Editing an antibody Fv against a selenocysteine-specific elongation factor

The target was a selenocysteine-specific elongation factor, possibly a single domain of it, from a bioreactor metagenome.

Target sequence: MKEEIIKEFKNLKFSPPKYTDMVAKQKDKAGFKMVYDSLIDQSIIIRLNEECTLLNEDYNSGKELIKKYIIENGSIAAGSARELLNTNRKYAVAILEHLDSIKFTKRIENDRVLF

Starting Fv: VH: QVQLTESGPGLVAPSQSLSITCTVSGFSLTSYFVHWVRQPPGKGLEWLVVILNNGKAYYNSALKSRLSISKDNSKSQVFLKMNSLQTDDTAMYYCARGKTMDYWGQGTTLTVSS VL: DIELTQSPATLSVTPGDSVSLSCRASQSVSDFLHWYQQKSHESPRLLIKYASTLESGIPSRFSGSGSGTDFTLSINSVETEDFGMYFCQQDKYTPPTFGGGTKLEIK

This is the structural model for those sequences.
């Protein structure tokens, strides 16, 4: 179960389904929740908000891609981040907001620069 | 030694345009942001605009229709233009460096009066 | 726009006193709150960045605290060169905004 969850996150990279969609497909919902929460506690997956969780290694890869983009272009908009990471707006915004919160990026209007 | 110096016309008539220049030394405009901030006499500070190291600009939305900013990196100069001046645009105008505005110029006074 | 309310408007003290200046934001700005000093006929000077980080070259008698909506600048043992205006400024939201200031004056 743990290894299967990790494999699903690896396949979906920057657009995994939200927890409620994943748990709805499980026969053992309580067991799934326990394993899922343990992956967060172990920092194998990172929860950005209630609807966005991804593999921690993919989050770190995305962070470096965004950094490189900003160095080359001066700033990044949410739409450019979505395209850069090949994801949707929900995940692009969630990642950018988390990067703001850790002082990796700084928001100016709807764009980000490096902190 | 980091230094910013503002220069402008001092006195202008209502409805005319302001052009002020920030001349910088001790750092490169290709590496730092520059802000414009104004302070009416005896009042608080109002942020106007920032120009990024790559030349992209972000304006205070309340003033955006009247402001434009540009720079010449090779001359170490940042230019602010403001159109349709009114008497309540009378203020000290400062330029400031960086994301946190760590260095400020001495300011230049603009008086808008007939 | 984020409104920053500073209190008190004026603070009269004797050199050697310790003081605290308040800044309250109309909504959370996290720790994106900075403090500036402006002496008479001078430009603003950055003192504290990100609520509590002392800017290089600023005396250690200055300190900042707070997060979210409530912030404090503290001056331990005020010196004669400290008299002037103090402004808080947020840059979590565009436009960056400034408080109305607190005047620190000699009693």

The site combined a helix end and loop around Asn73 with the stretch from Lys103 to Phe115, where charged and hydrophobic side chains intermingled. Residues are numbered sequentially along each chain; binder residues carry VH or VL, and all others are the target's. Every structure and effect on binding was computed, not measured. The starting Fv served as the first lead.

In the first round, VL D91G was expected to weaken the complex greatly. VL Asp91, in CDR-L3, had lain against Lys106 and formed a salt bridge with it. Glycine offered neither charge nor side chain, which probably explains why no reliable binding pose emerged.

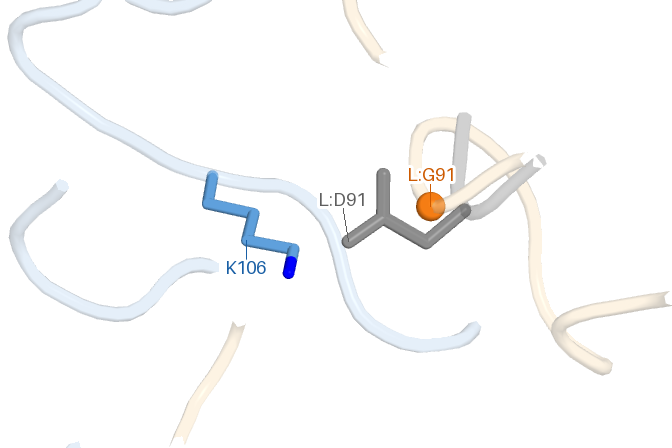
VL D91G overlaid on the earlier pose near Lys106, with the old side chain gray, the new residue orange and target residues blue. Here and below, any dashes link polar atoms that lie close in one sampled model; the discussion ignores those that don't recur across predictions.

With VH F33Y + VL D31E + VL D91N in place, predicted binding was far worse. VH Phe33 had rested on Val113, while VL Asp31 and VL Asp91 had paired with Lys103 and Lys106. The variant could not be placed confidently. Losing the charge at VL 91 again was a plausible cause, though the other edits may have contributed.

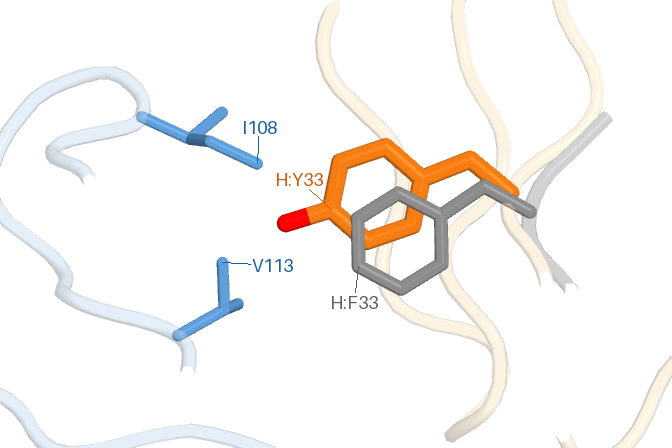
VH F33Y overlaid on the earlier pose near Ile108 and Val113.

The VH Y58V + VH K99Y + VL T94L variant was modelled to bind much less strongly than the current lead. VH Tyr58 had covered Ile108, Glu109 and Asp111, hydrogen bonding to the last. VH Lys99 had made backbone hydrogen bonds with Lys106 and Leu114, and VL Thr94 one with Glu109. No dependable pose remained to separate the three effects.

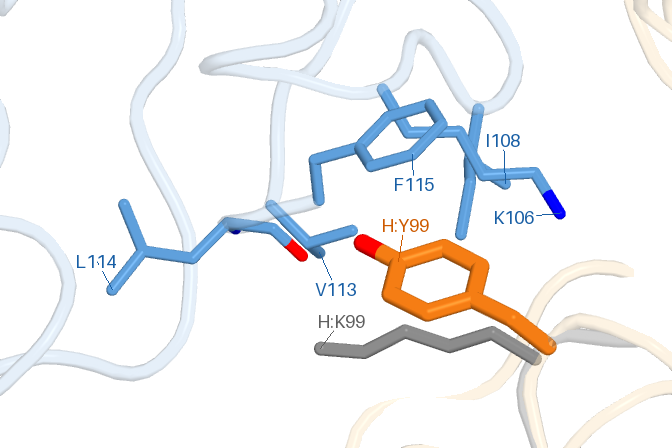
VH K99Y overlaid on the earlier pose near Lys106, Leu114 and Phe115.

VH Y58N alone was expected to weaken the complex severely, and it gave no convincing pose. Asparagine can hydrogen bond, but it probably lacked the reach and broad face with which this CDR-H2 tyrosine spanned three target residues.

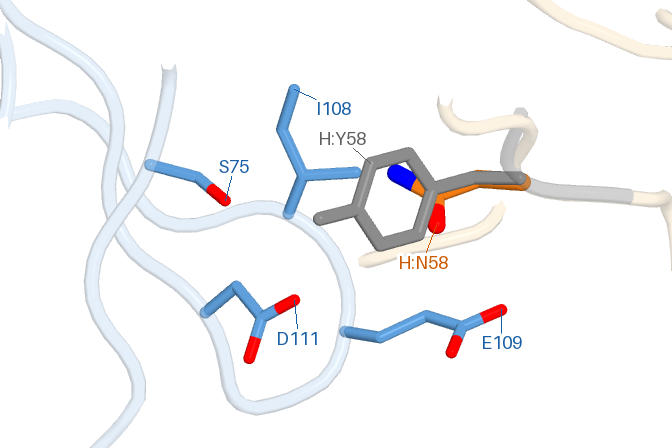
VH Y58N overlaid on the earlier pose near Ile108, Glu109 and Asp111.

With VL F32Y in place, the Fv was predicted to bind better, and it became the current lead. The CDR-L1 phenylalanine had contacted Phe115; tyrosine kept that contact and added Lys106. Elsewhere, VH Tyr58 gained a hydrogen bond to Ser75. A ring with a polar tip plausibly suited a spot bordered by both an aromatic and a charged residue.

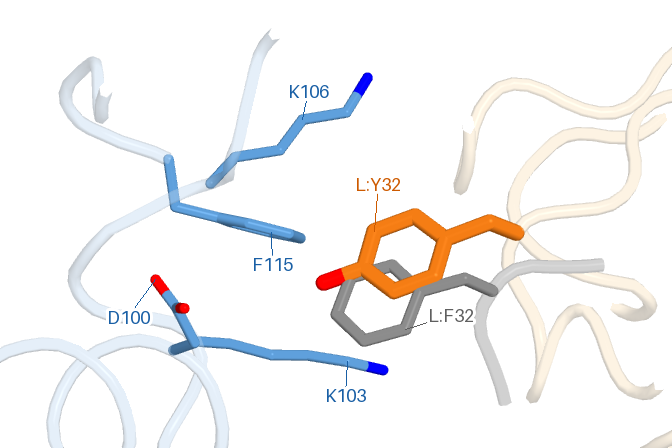
VL F32Y with Asp100, Lys103, Lys106 and Phe115.

The VH L52I + VH Y58R + VL T94D variant had much weaker computed binding. VH Leu52 had only grazed Gly74 and Val113, but the other edits removed the tyrosine's broad contact and put an acid where threonine had met Glu109. Either could explain the lack of a reliable pose.

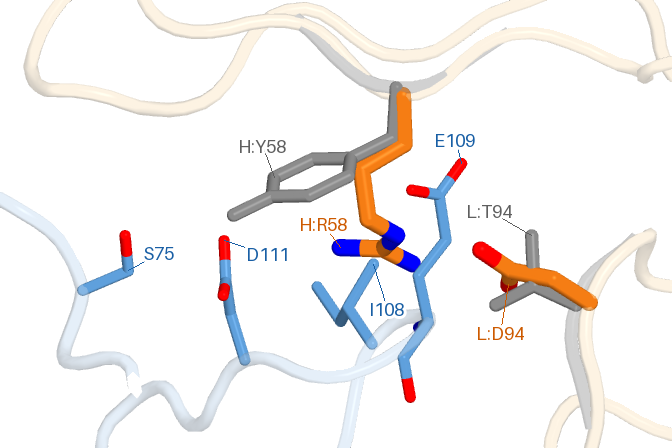
VH Y58R + VL T94D overlaid on the earlier pose near Ile108, Glu109 and Asp111.

VH Y59N was expected to weaken the complex. Both residues merely brushed Glu109, but VH Lys56 and VH Tyr58 lost hydrogen bonds to Ser75. The tyrosine may have helped indirectly, by supporting CDR-H2.

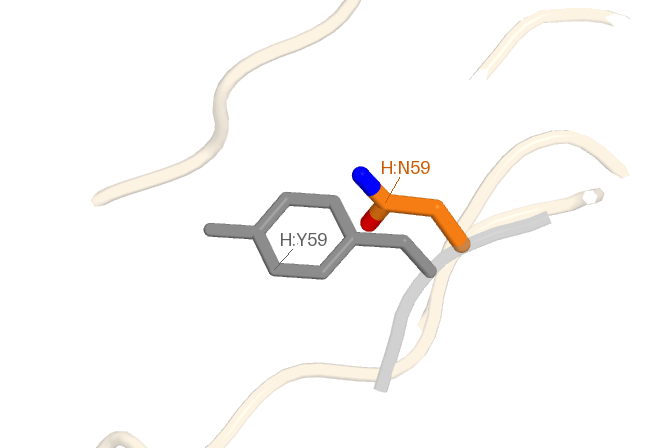
VH Y59N, with no target residue close enough to be drawn.

With VH N53E + VH K99M + VL P96Y in place, predicted binding improved, and all three edits entered the current lead. In CDR-H3, VH Lys99 had been hydrogen bonding to the backbone of Leu114 and Phe115; methionine instead lay against Lys106 and Phe115. A flexible, uncharged chain plausibly suited that lysine and ring. VL Tyr96 lightly touched Lys106 and Ile108, while VH 53 made no lasting contact before or after. VH Phe33 gained Ile108 and VL Thr94 bonded to Glu109, although the Ser75 bonds and the packing of VH Tyr58 on Asp111 disappeared. No single edit could be credited.

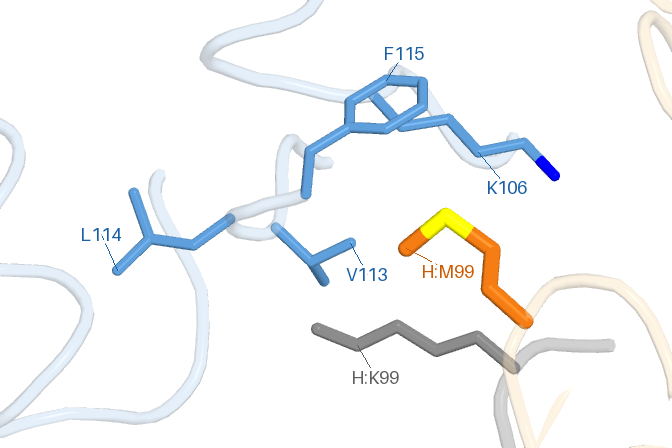
VH K99M with Lys106, Val113, Leu114 and Phe115.

The VH Y58S variant was modelled to bind less strongly than the current lead. Serine touched and hydrogen bonded to Glu109 but gave up Ile108 and Asp111, and VL Thr94 lost its own bond to Glu109. A new bond from VH Asn54 to Ser75 apparently did not make up for the missing ring.

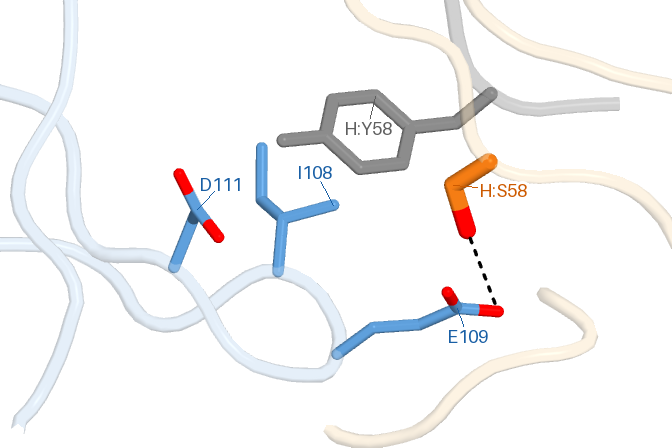
VH Y58S with Ile108, Glu109 and Asp111.

VH Y58M + VL T94N + VL Y96L was expected to weaken the complex greatly, and no trustworthy pose was found. The edits replaced both residues gripping Glu109 and the ring near Lys106 and Ile108. Methionine could not reproduce the tyrosine's hydrogen bond to Asp111, one of several possible causes.

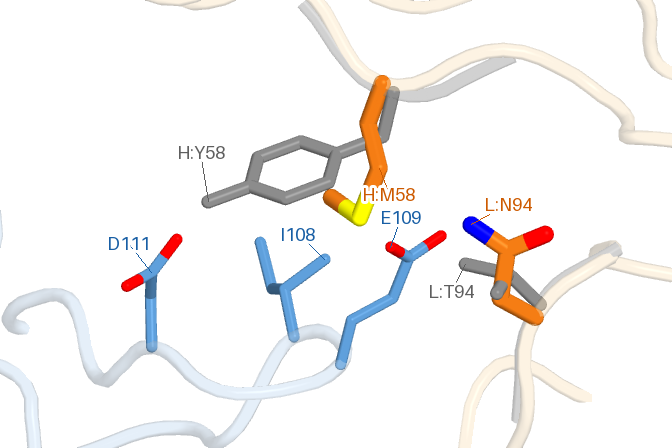
VH Y58M + VL T94N overlaid on the earlier pose near Ile108, Glu109 and Asp111.

With VH N54K in place, predicted binding was better, and this variant became the current lead. The CDR-H2 asparagine had touched Gly74 and hydrogen bonded to the Asn73 backbone; lysine gave up the bond but lay along both residues. Its long chain may have fitted the helix end better, and nearby Glu72 may have favored its charge, although no salt bridge appeared.

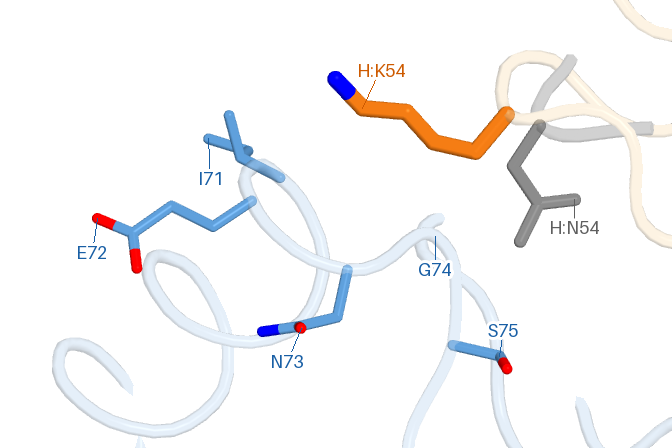
VH N54K with Glu72, Asn73, Gly74 and Ser75.

The VH F33L + VH K54V + VL K92R variant had weaker computed binding than the current lead. VH Leu33 lost the phenylalanine's hold on Ile108 and Val113, VH Val54 reached only Gly74, and VH Met99 slipped off Phe115. VL 92 grazed Arg107 as before. Reduced packing by the two smaller side chains was the likely cost.

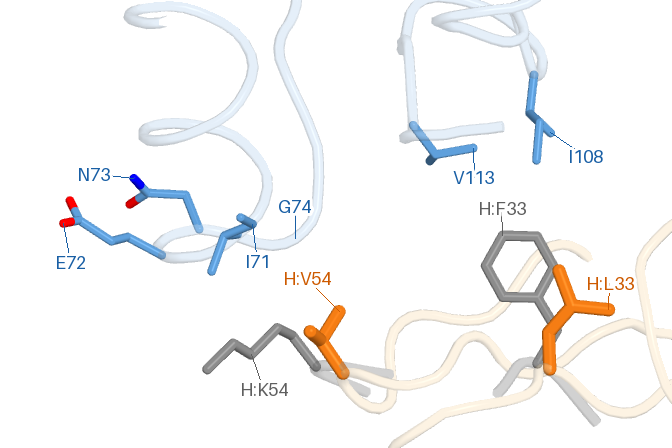
VH K54V + VH F33L with Asn73, Gly74, Ile108 and Val113.

VH M99Y was expected to weaken the complex. Tyrosine kept Phe115, added Val113 and hydrogen bonded to the Leu114 backbone. However, it abandoned Lys106, and VL Asp91 lost a backbone hydrogen bond to that lysine. The contacts around Lys106 seemed worth more than those gained.

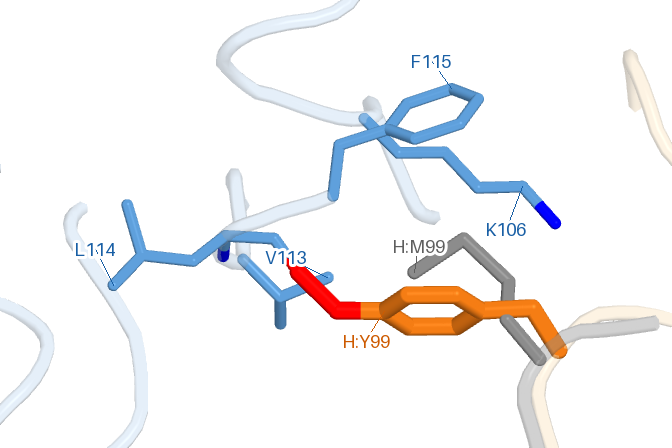
VH M99Y with Lys106, Val113, Leu114 and Phe115.

With VH K56Y + VL Y50H + VL Y96F in place, predicted binding was worse. The salt bridge from VH Lys56 to Asp111 gave way to a glancing contact. In CDR-L2, VL His50 kept Phe115 but lost the tyrosine's contact with Lys103, while VL 96 still touched the target only lightly. VH Phe33 also left Ile108, and VH Met99 and VL Tyr32 left Phe115, suggesting a general loosening.

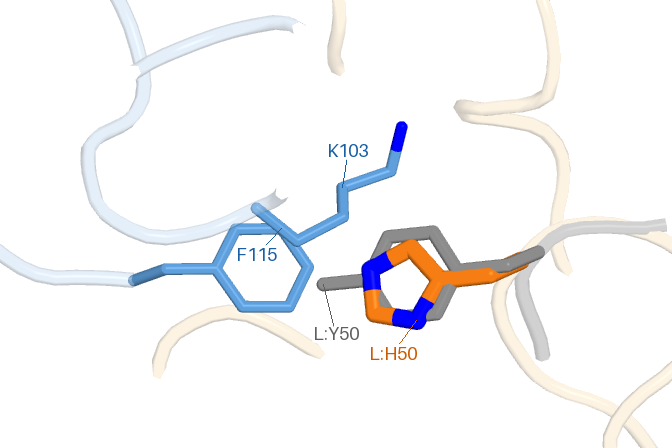
VL Y50H with Lys103 and Phe115.

The VH K54Y + VL Y50W + VL T94R variant was modelled to bind far less strongly, with no reliable pose. Bulkier residues replaced those fitted against Asn73 and Gly74, Lys103 and Phe115, and Glu109. Crowding was a possible cause, and arginine's potential to pair with Glu109 did not rescue the combination.

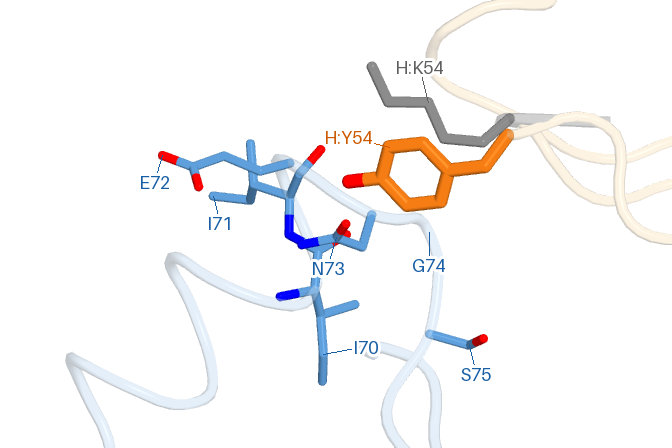
VH K54Y overlaid on the earlier pose near Glu72, Asn73 and Gly74.

VL K92E was expected to leave the complex about as strong as before, and it was not kept. Lysine had only brushed Arg107, whereas glutamate made a salt bridge and a backbone hydrogen bond with it. VL Tyr96 also gained a bond to Lys106. The contacts did not explain the absence of a gain.

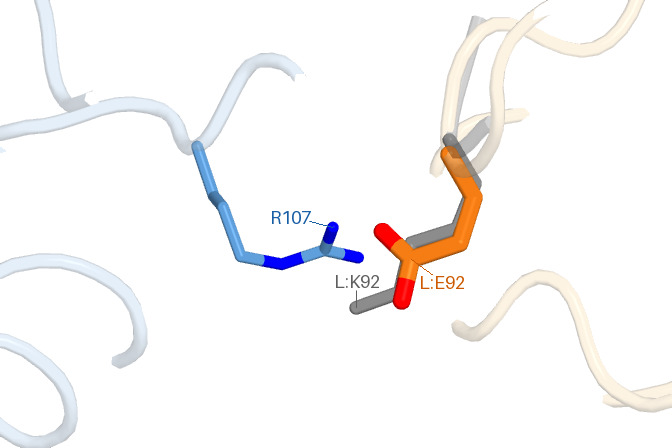
VL K92E with Arg107.

With VH L52Y in place, predicted binding was far worse. Leucine had skimmed Gly74 and Val113; tyrosine pressed against Ile108 and Val113, and VL Tyr96 gained a bond to Lys106. But VH Phe33 lost Ile108. The new ring may have competed for the same patch, though the contacts hardly accounted for so large a drop.

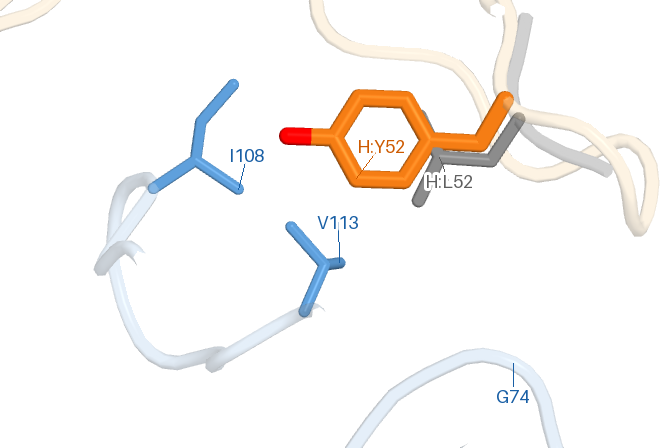
VH L52Y with Gly74, Ile108 and Val113.

The best design overall carried VH N53E + VH N54K + VH K99M + VL F32Y + VL P96Y. It had a confidently modelled interface and was predicted to bind far better than the starting Fv.

Final Fv: VH: QVQLTESGPGLVAPSQSLSITCTVSGFSLTSYFVHWVRQPPGKGLEWLVVILEKGKAYYNSALKSRLSISKDNSKSQVFLKMNSLQTDDTAMYYCARGMTMDYWGQGTTLTVSS VL: DIELTQSPATLSVTPGDSVSLSCRASQSVSDYLHWYQQKSHESPRLLIKYASTLESGIPSRFSGSGSGTDFTLSINSVETEDFGMYFCQQDKYTPYTFGGGTKLEIK

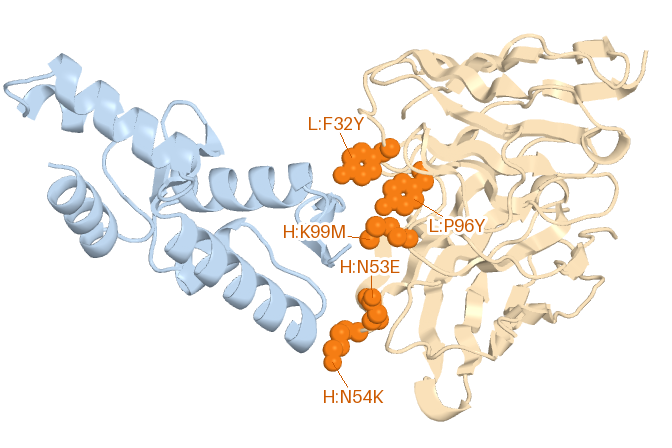
The final complex, with the target pale blue, the binder pale orange and side chains that differ from the start as orange spheres.

For this target, the predictions favored surrounding Lys106 and Phe115: an acid at VL 91 to pair with the lysine, with tyrosine at VL 32 and a flexible methionine at VH 99 touching both. They favored tyrosine at VH 58 across Ile108, Glu109 and Asp111, and lysine at VH 54 along Asn73 and Gly74. Less certainly, since these were changed only in combinations, they supported phenylalanine at VH 33, tyrosine at VL 50, a small hydroxyl side chain at VL 94, and salt bridges from VH Lys56 to Asp111 and VL Asp31 to Lys103. They argued against removing the charge at VL 91, shrinking VH Tyr58 or VH Tyr59, and putting tyrosine at VH 52 or VH 99. Added contacts alone did not ensure stronger predicted binding, particularly when they came at the expense of existing ones.